A site built mostly from β-strands poses a double chemical problem: a binder has to satisfy exposed backbone groups while fitting among charged, polar and greasy side chains. Our example was a Wzt C-terminal domain-containing protein from an unclassified Candidatus Melainabacteria, paired with a 90-residue minibinder. Every structure and effect you will meet was predicted by computer, and none was confirmed by experiment.

The target sequence: MVSPSLLPRHNIGAICSQVSFDKVTHAVHLLNIQNVFQTPTLPATLSQFVVANQWTNAQGNFLQQLEIYTPSGQLLAERKNQFTITSSPPISCHWCIDSFSMMLTLRETGVYFVTISIGRLEGPMESVCNIPFECRLVPVQSAG

The starting binder: MDLSNEEKLELLEKAEKEGSNISLNEMKQGGKDTVERFVTMQKNNLQVSVPLTKEEFEELKKIEKEKGAEKLAEEALKLMKEKVKEAEKQ

At the outset, the binder's first strand paired with the target's backbone from Glu78 to Thr84, while a binder loop lay near the target's Phe21 and His26. Each candidate was made from the best design so far and compared with it.

## Position 29

We began with p.Gln29Val on the binder: predicted binding went up sharply. This first-strand glutamine had rested against the target's Met103; valine kept that contact and added Ala77. A branched, nonpolar side chain probably suited both the strand and these greasy neighbours. The binder's Gln42 also gained a hydrogen bond to the target's His94. Valine was carried forward.

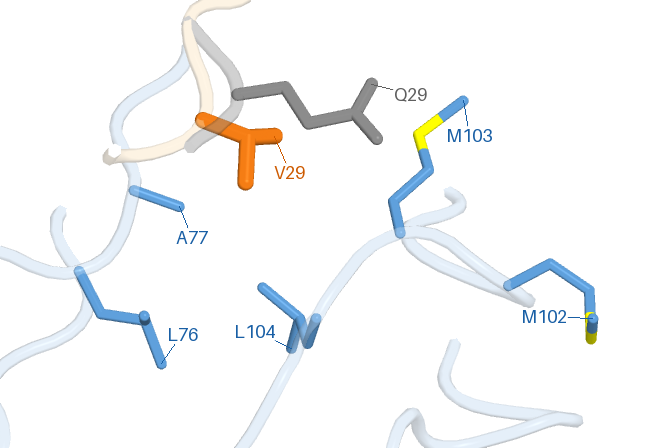
The p.Gln29Val site near target Ala77 and Met103, with the old side chain gray, the new one orange and target residues blue. Only one of the repeated predictions is pictured each time, with dashes for its possible hydrogen bonds; the description keeps to bonds found in a majority of the models.

## Phenylalanine at 45

With p.Asn45Phe in place, predicted binding was weaker. The loop asparagine had touched the target's Phe21 and Val28 and hydrogen-bonded to the backbone of His26. The ring touched all of these and Trp95 too, but gave up the bond, and the binder's Ile22 lost its backbone pairing with the target's Thr84. Extra packing apparently could not compensate.

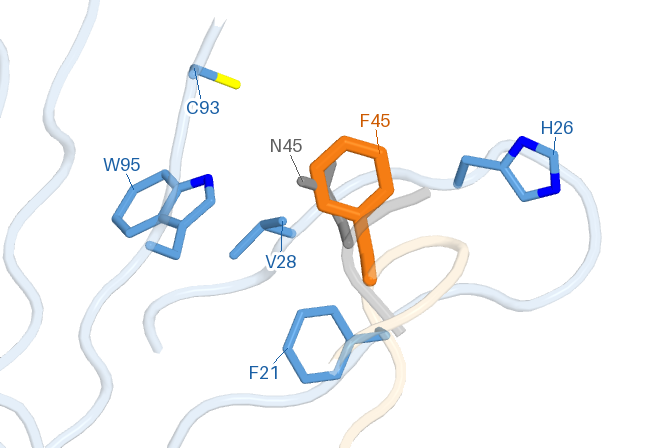
The p.Asn45Phe site with target Phe21, His26, Val28 and Trp95.

## Aspartate at 45

For this target, p.Asn45Asp was computed to be unfavorable. Aspartate has nearly asparagine's shape, yet it held on to only the target's Phe21, losing Val28 and the His26 backbone bond. Neither aspartate nor phenylalanine has an amide to donate a hydrogen bond, which may explain both results. Asparagine stayed.

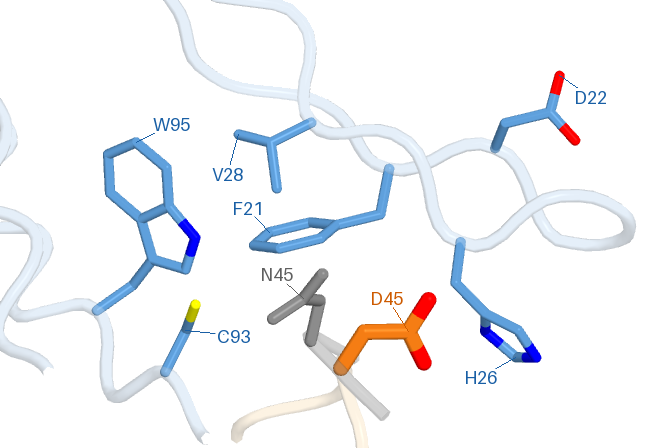
The p.Asn45Asp site with target Phe21, His26 and Val28.

## Position 28

Next came p.Lys28Ile, and modelled binding went down. Both residues paired with the target's Glu78 through the backbone, so the local contacts offered no explanation. Losing a positive charge near that glutamate might have mattered, but lysine had shown no salt bridge.

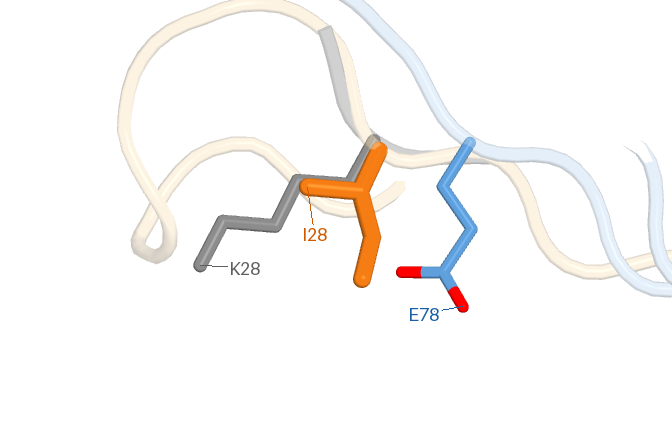
The p.Lys28Ile site beside target Glu78.

## Position 44

With p.Asn44Asp, expected binding was about the same as for the best design so far. This loop residue still leaned on the target's His26 and added a hydrogen bond through its own backbone, while the binder's Gln42 loosened its hold on the target's His94 and Trp95. Gains and losses perhaps cancelled, and the replacement was not kept.

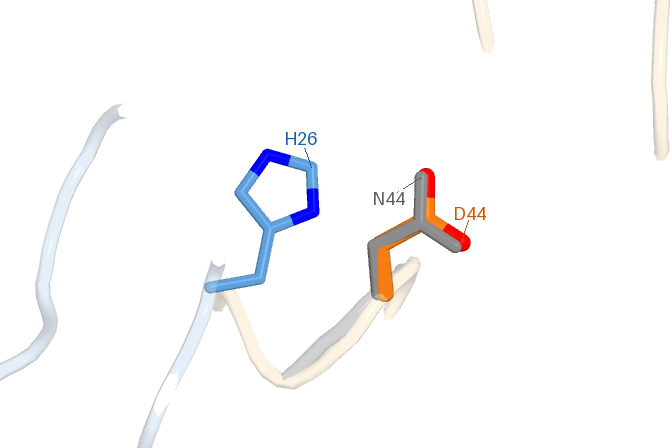
The p.Asn44Asp site beside target His26.

## Positions 22, 24 and 44

Together, p.Ile22Gln, p.Leu24Phe and p.Asn44Arg had no appreciable predicted effect. The new strand residues preserved backbone pairing with the target's Thr84 and Gln82, although phenylalanine lost leucine's packing against Gln82. Arginine met the target's His26 just as aspartate had, hinting that charge mattered little there. None was retained.

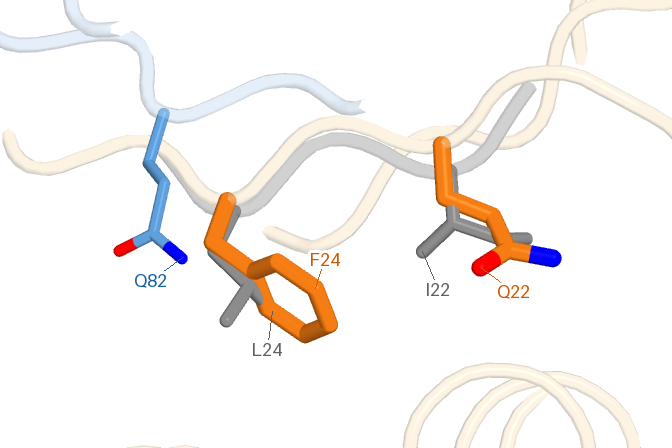
The p.Ile22Gln and p.Leu24Phe sites with target Gln82.

## Positions 26, 47 and 65

This candidate combined p.Glu26Ile, p.Gln47Met and p.Lys65Arg, and predicted binding fell. Isoleucine maintained backbone pairing with the target's Lys80. In the third strand, methionine traded glutamine's hydrogen bond to the target's Trp95 backbone for packing on Trp95 and Ile97. In the second helix, arginine lost lysine's salt bridge to the target's Glu122. Either polar loss could have contributed.

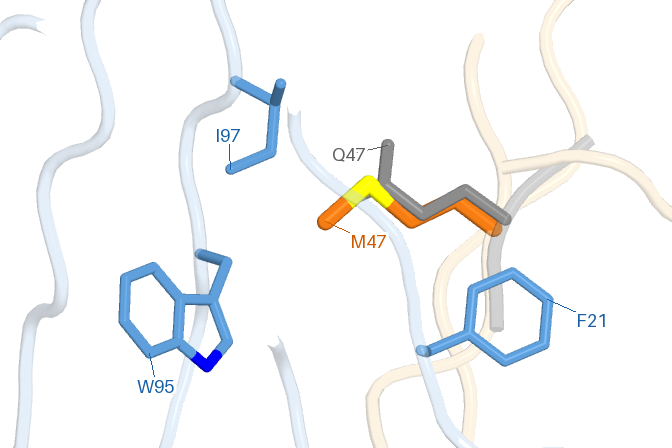
The p.Gln47Met site with target Phe21, Trp95 and Ile97.

## Position 25

With p.Asn25Asp in place, computed binding was stronger. Asparagine in the first strand had hydrogen-bonded to the target's Asn81. Aspartate kept that bond, packed against the same residue and formed a salt bridge with the target's Arg79. Charge pairing was the likely benefit, and Asp25 joined the best design so far.

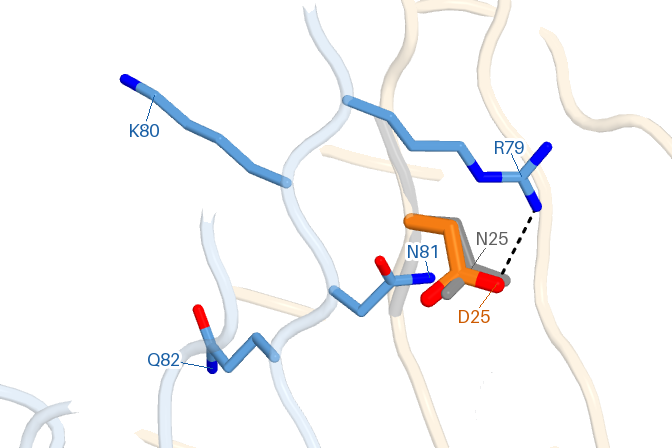
The p.Asn25Asp site with target Arg79 and Asn81.

## Position 46

In the prediction, p.Leu46Pro was strongly unfavorable. The loop leucine had lain against the target's Phe21 and His26. With proline, the binder shifted, this position met the target's Ile91 instead, and the binder's Leu3 and Glu7 let go of the target's Lys23. Proline restricts the backbone, which may have disturbed docking in this particular sequence. Leucine remained.

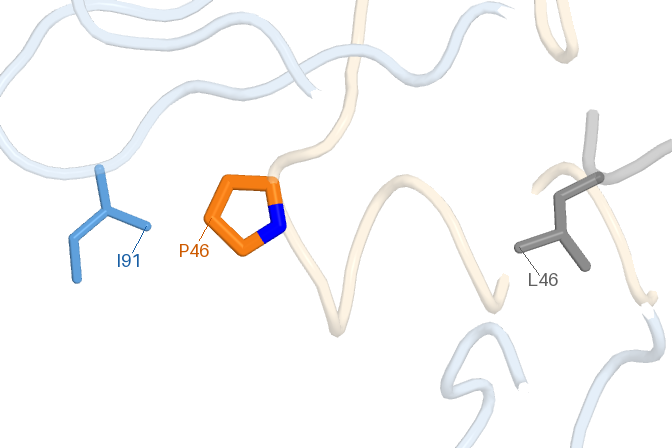
The p.Leu46Pro site near target Ile91, with the old binder laid onto the new pose.

## Phenylalanine at 3

Near the binder's amino terminus, p.Leu3Phe left predicted binding flat. Like leucine, the ring packed against the target's Lys23, and it also reached Phe21. Meanwhile, the binder's Asn21 lost its hydrogen bond to the target's His94. The added bulk brought no net gain and was not adopted.

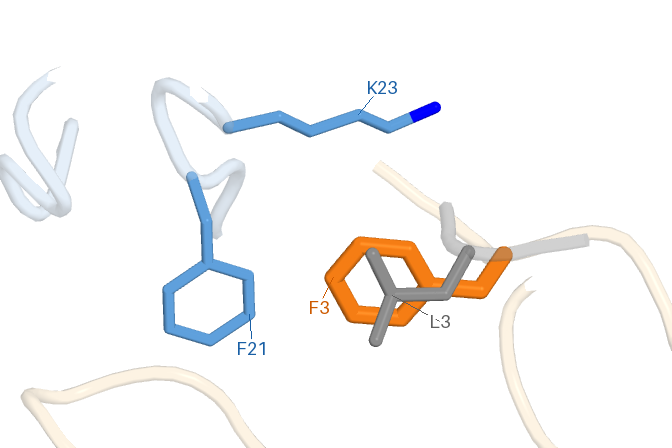
The p.Leu3Phe site with target Phe21 and Lys23.

## Threonine at 3

With p.Leu3Thr, modelled binding was weaker. Threonine made no lasting contact, and the binder's Glu7 also stopped packing against the target's Lys23. Leucine and phenylalanine could presumably reach that lysine's hydrocarbon stem, where a short, polar side chain could not.

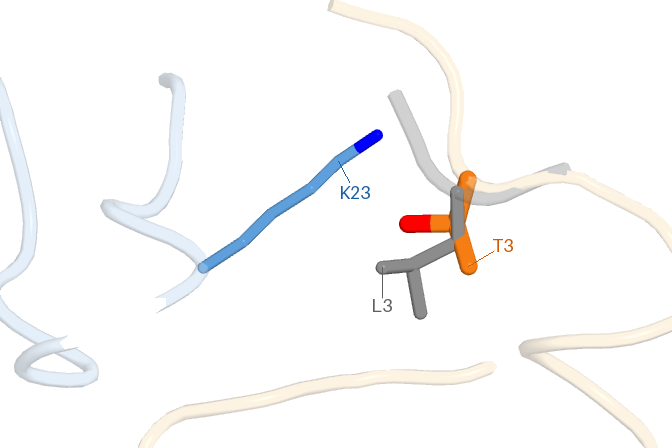
The p.Leu3Thr site beside target Lys23.

## Positions 2, 25 and 27

The combination of p.Asp2Ser, p.Asp25Asn and p.Met27Gln made no real difference to expected binding. Serine merely grazed the target's Lys23, and asparagine gave up the salt bridge to the target's Arg79. Glutamine lost methionine's contact with the target's Met103 but hydrogen-bonded to Arg79 and the Ser99 backbone. Opposing effects could have been hidden here, and the set was not kept.

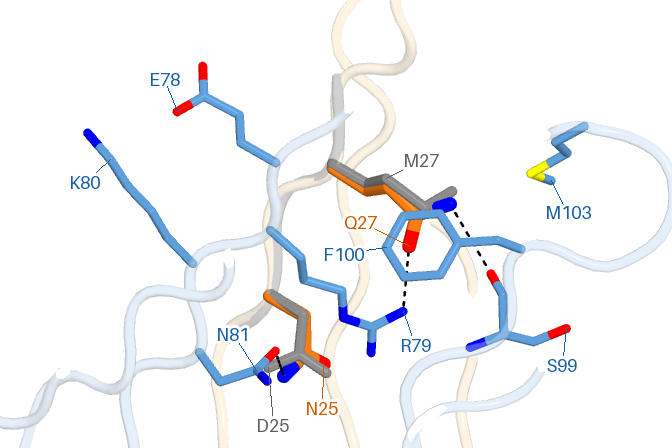
The p.Met27Gln and p.Asp25Asn sites with target Arg79, Asn81, Ser99, Phe100 and Met103.

## Position 27

Then came p.Met27Gln alone: predicted binding rose. Methionine had offered only packing, against the target's Arg79, Phe100 and Met103. Glutamine still touched Arg79 and Phe100, and again bonded to Arg79 and the Ser99 backbone, this time with the binder's Asp25 in place. Reverting that aspartate had therefore probably masked the benefit in the previous candidate. Gln27 was carried forward.

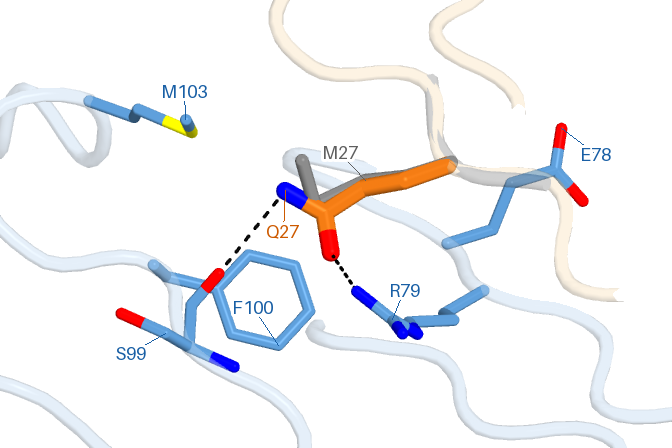
The p.Met27Gln site with target Arg79, Ser99, Phe100 and Met103.

## Positions 30, 46 and 64

With p.Gly30Lys, p.Leu46Pro and p.Glu64Arg in place, computed binding was stronger. Lysine, just past the first strand, kept glycine's backbone pairing with the target's Leu76, packed against it and hydrogen-bonded to Gln74. Arginine, in the second helix, kept a hydrogen bond to the target's Gln82 and added packing on Gln82 and Leu121. The binder's Leu3 lost touch with the target's Lys23.

Notice that proline now stayed on the target's Phe21 and His26, so its effect evidently depended on the rest of the binder. No single replacement could take the credit, and all three were carried forward.

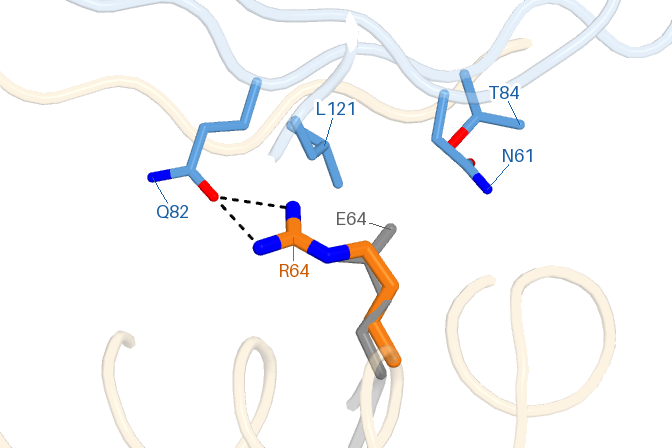
The p.Glu64Arg site with target Gln82, Thr84 and Leu121.

## Position 36

In the second strand, p.Glu36Asp had essentially no predicted effect. Both acids only brushed the target's Met103, so shortening the side chain probably had little to disturb. Glutamate stayed.

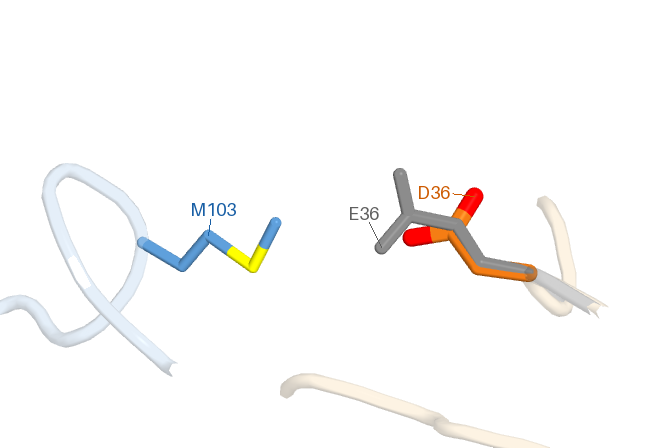
The p.Glu36Asp site near target Met103.

## Positions 23, 29 and 47

With p.Ser23Arg, p.Val29Ala and p.Gln47Arg on the binder, predicted binding dropped steeply. No reliable docking arrangement emerged, so the new contacts were unknown. Previously, serine had sat against the target's Phe83, valine against Phe100 and Met103, and glutamine had bonded to the Trp95 backbone. Crowding by the arginines or lost valine packing were both plausible causes, and all three replacements were discarded.

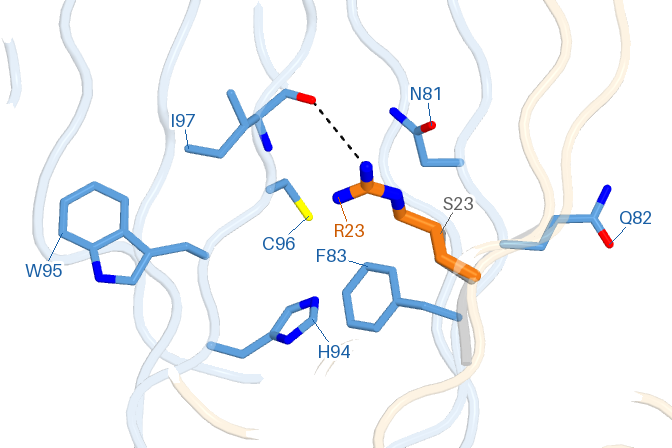
The p.Ser23Arg site with target Phe83, His94 and Trp95.

## What the target wanted

The best design overall carried p.Asn25Asp, p.Met27Gln, p.Gln29Val, p.Gly30Lys, p.Leu46Pro and p.Glu64Arg. Its interface was modelled with confidence, and its predicted binding far exceeded that of the starting design.

Its sequence: MDLSNEEKLELLEKAEKEGSNISLDEQKVKGKDTVERFVTMQKNNPQVSVPLTKEEFEELKKIRKEKGAEKLAEEALKLMKEKVKEAEKQ

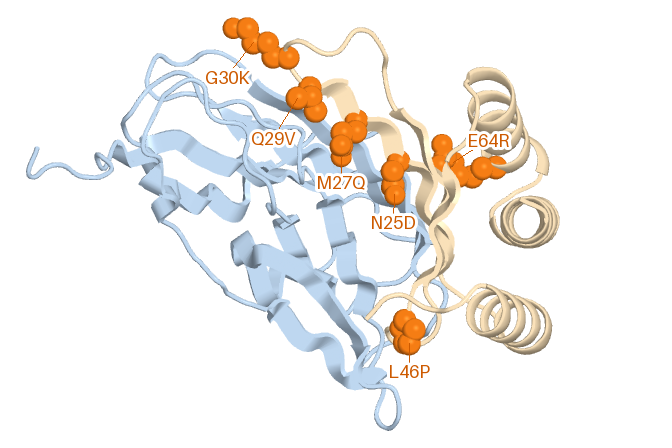
The final complex, with the target pale blue, the binder pale orange and side chains differing from the start as orange spheres.

So what did the predictions favor? The foundation was backbone pairing from binder positions 22 to 30 with the target's Thr84 back to Leu76. Along that strand, they favored aspartate at 25 and glutamine at 27, both engaging the target's Arg79, and a compact, nonpolar valine at 29 near the target's Met103. Further along the binder, they favored keeping Asn45 and, less certainly, Gln47, bonded to the backbones of the target's His26 and Trp95 respectively. The binder's Lys30, Pro46 and Arg64 were supported only as a group.

The predictions argued against phenylalanine or aspartate at binder position 45, isoleucine at 28, threonine at 3, proline at 46 without its companions, and arginines at 23 and 47 combined with alanine at 29. Broadly, they favored side chains that added a well-matched contact while leaving the bonds to the target's backbone intact.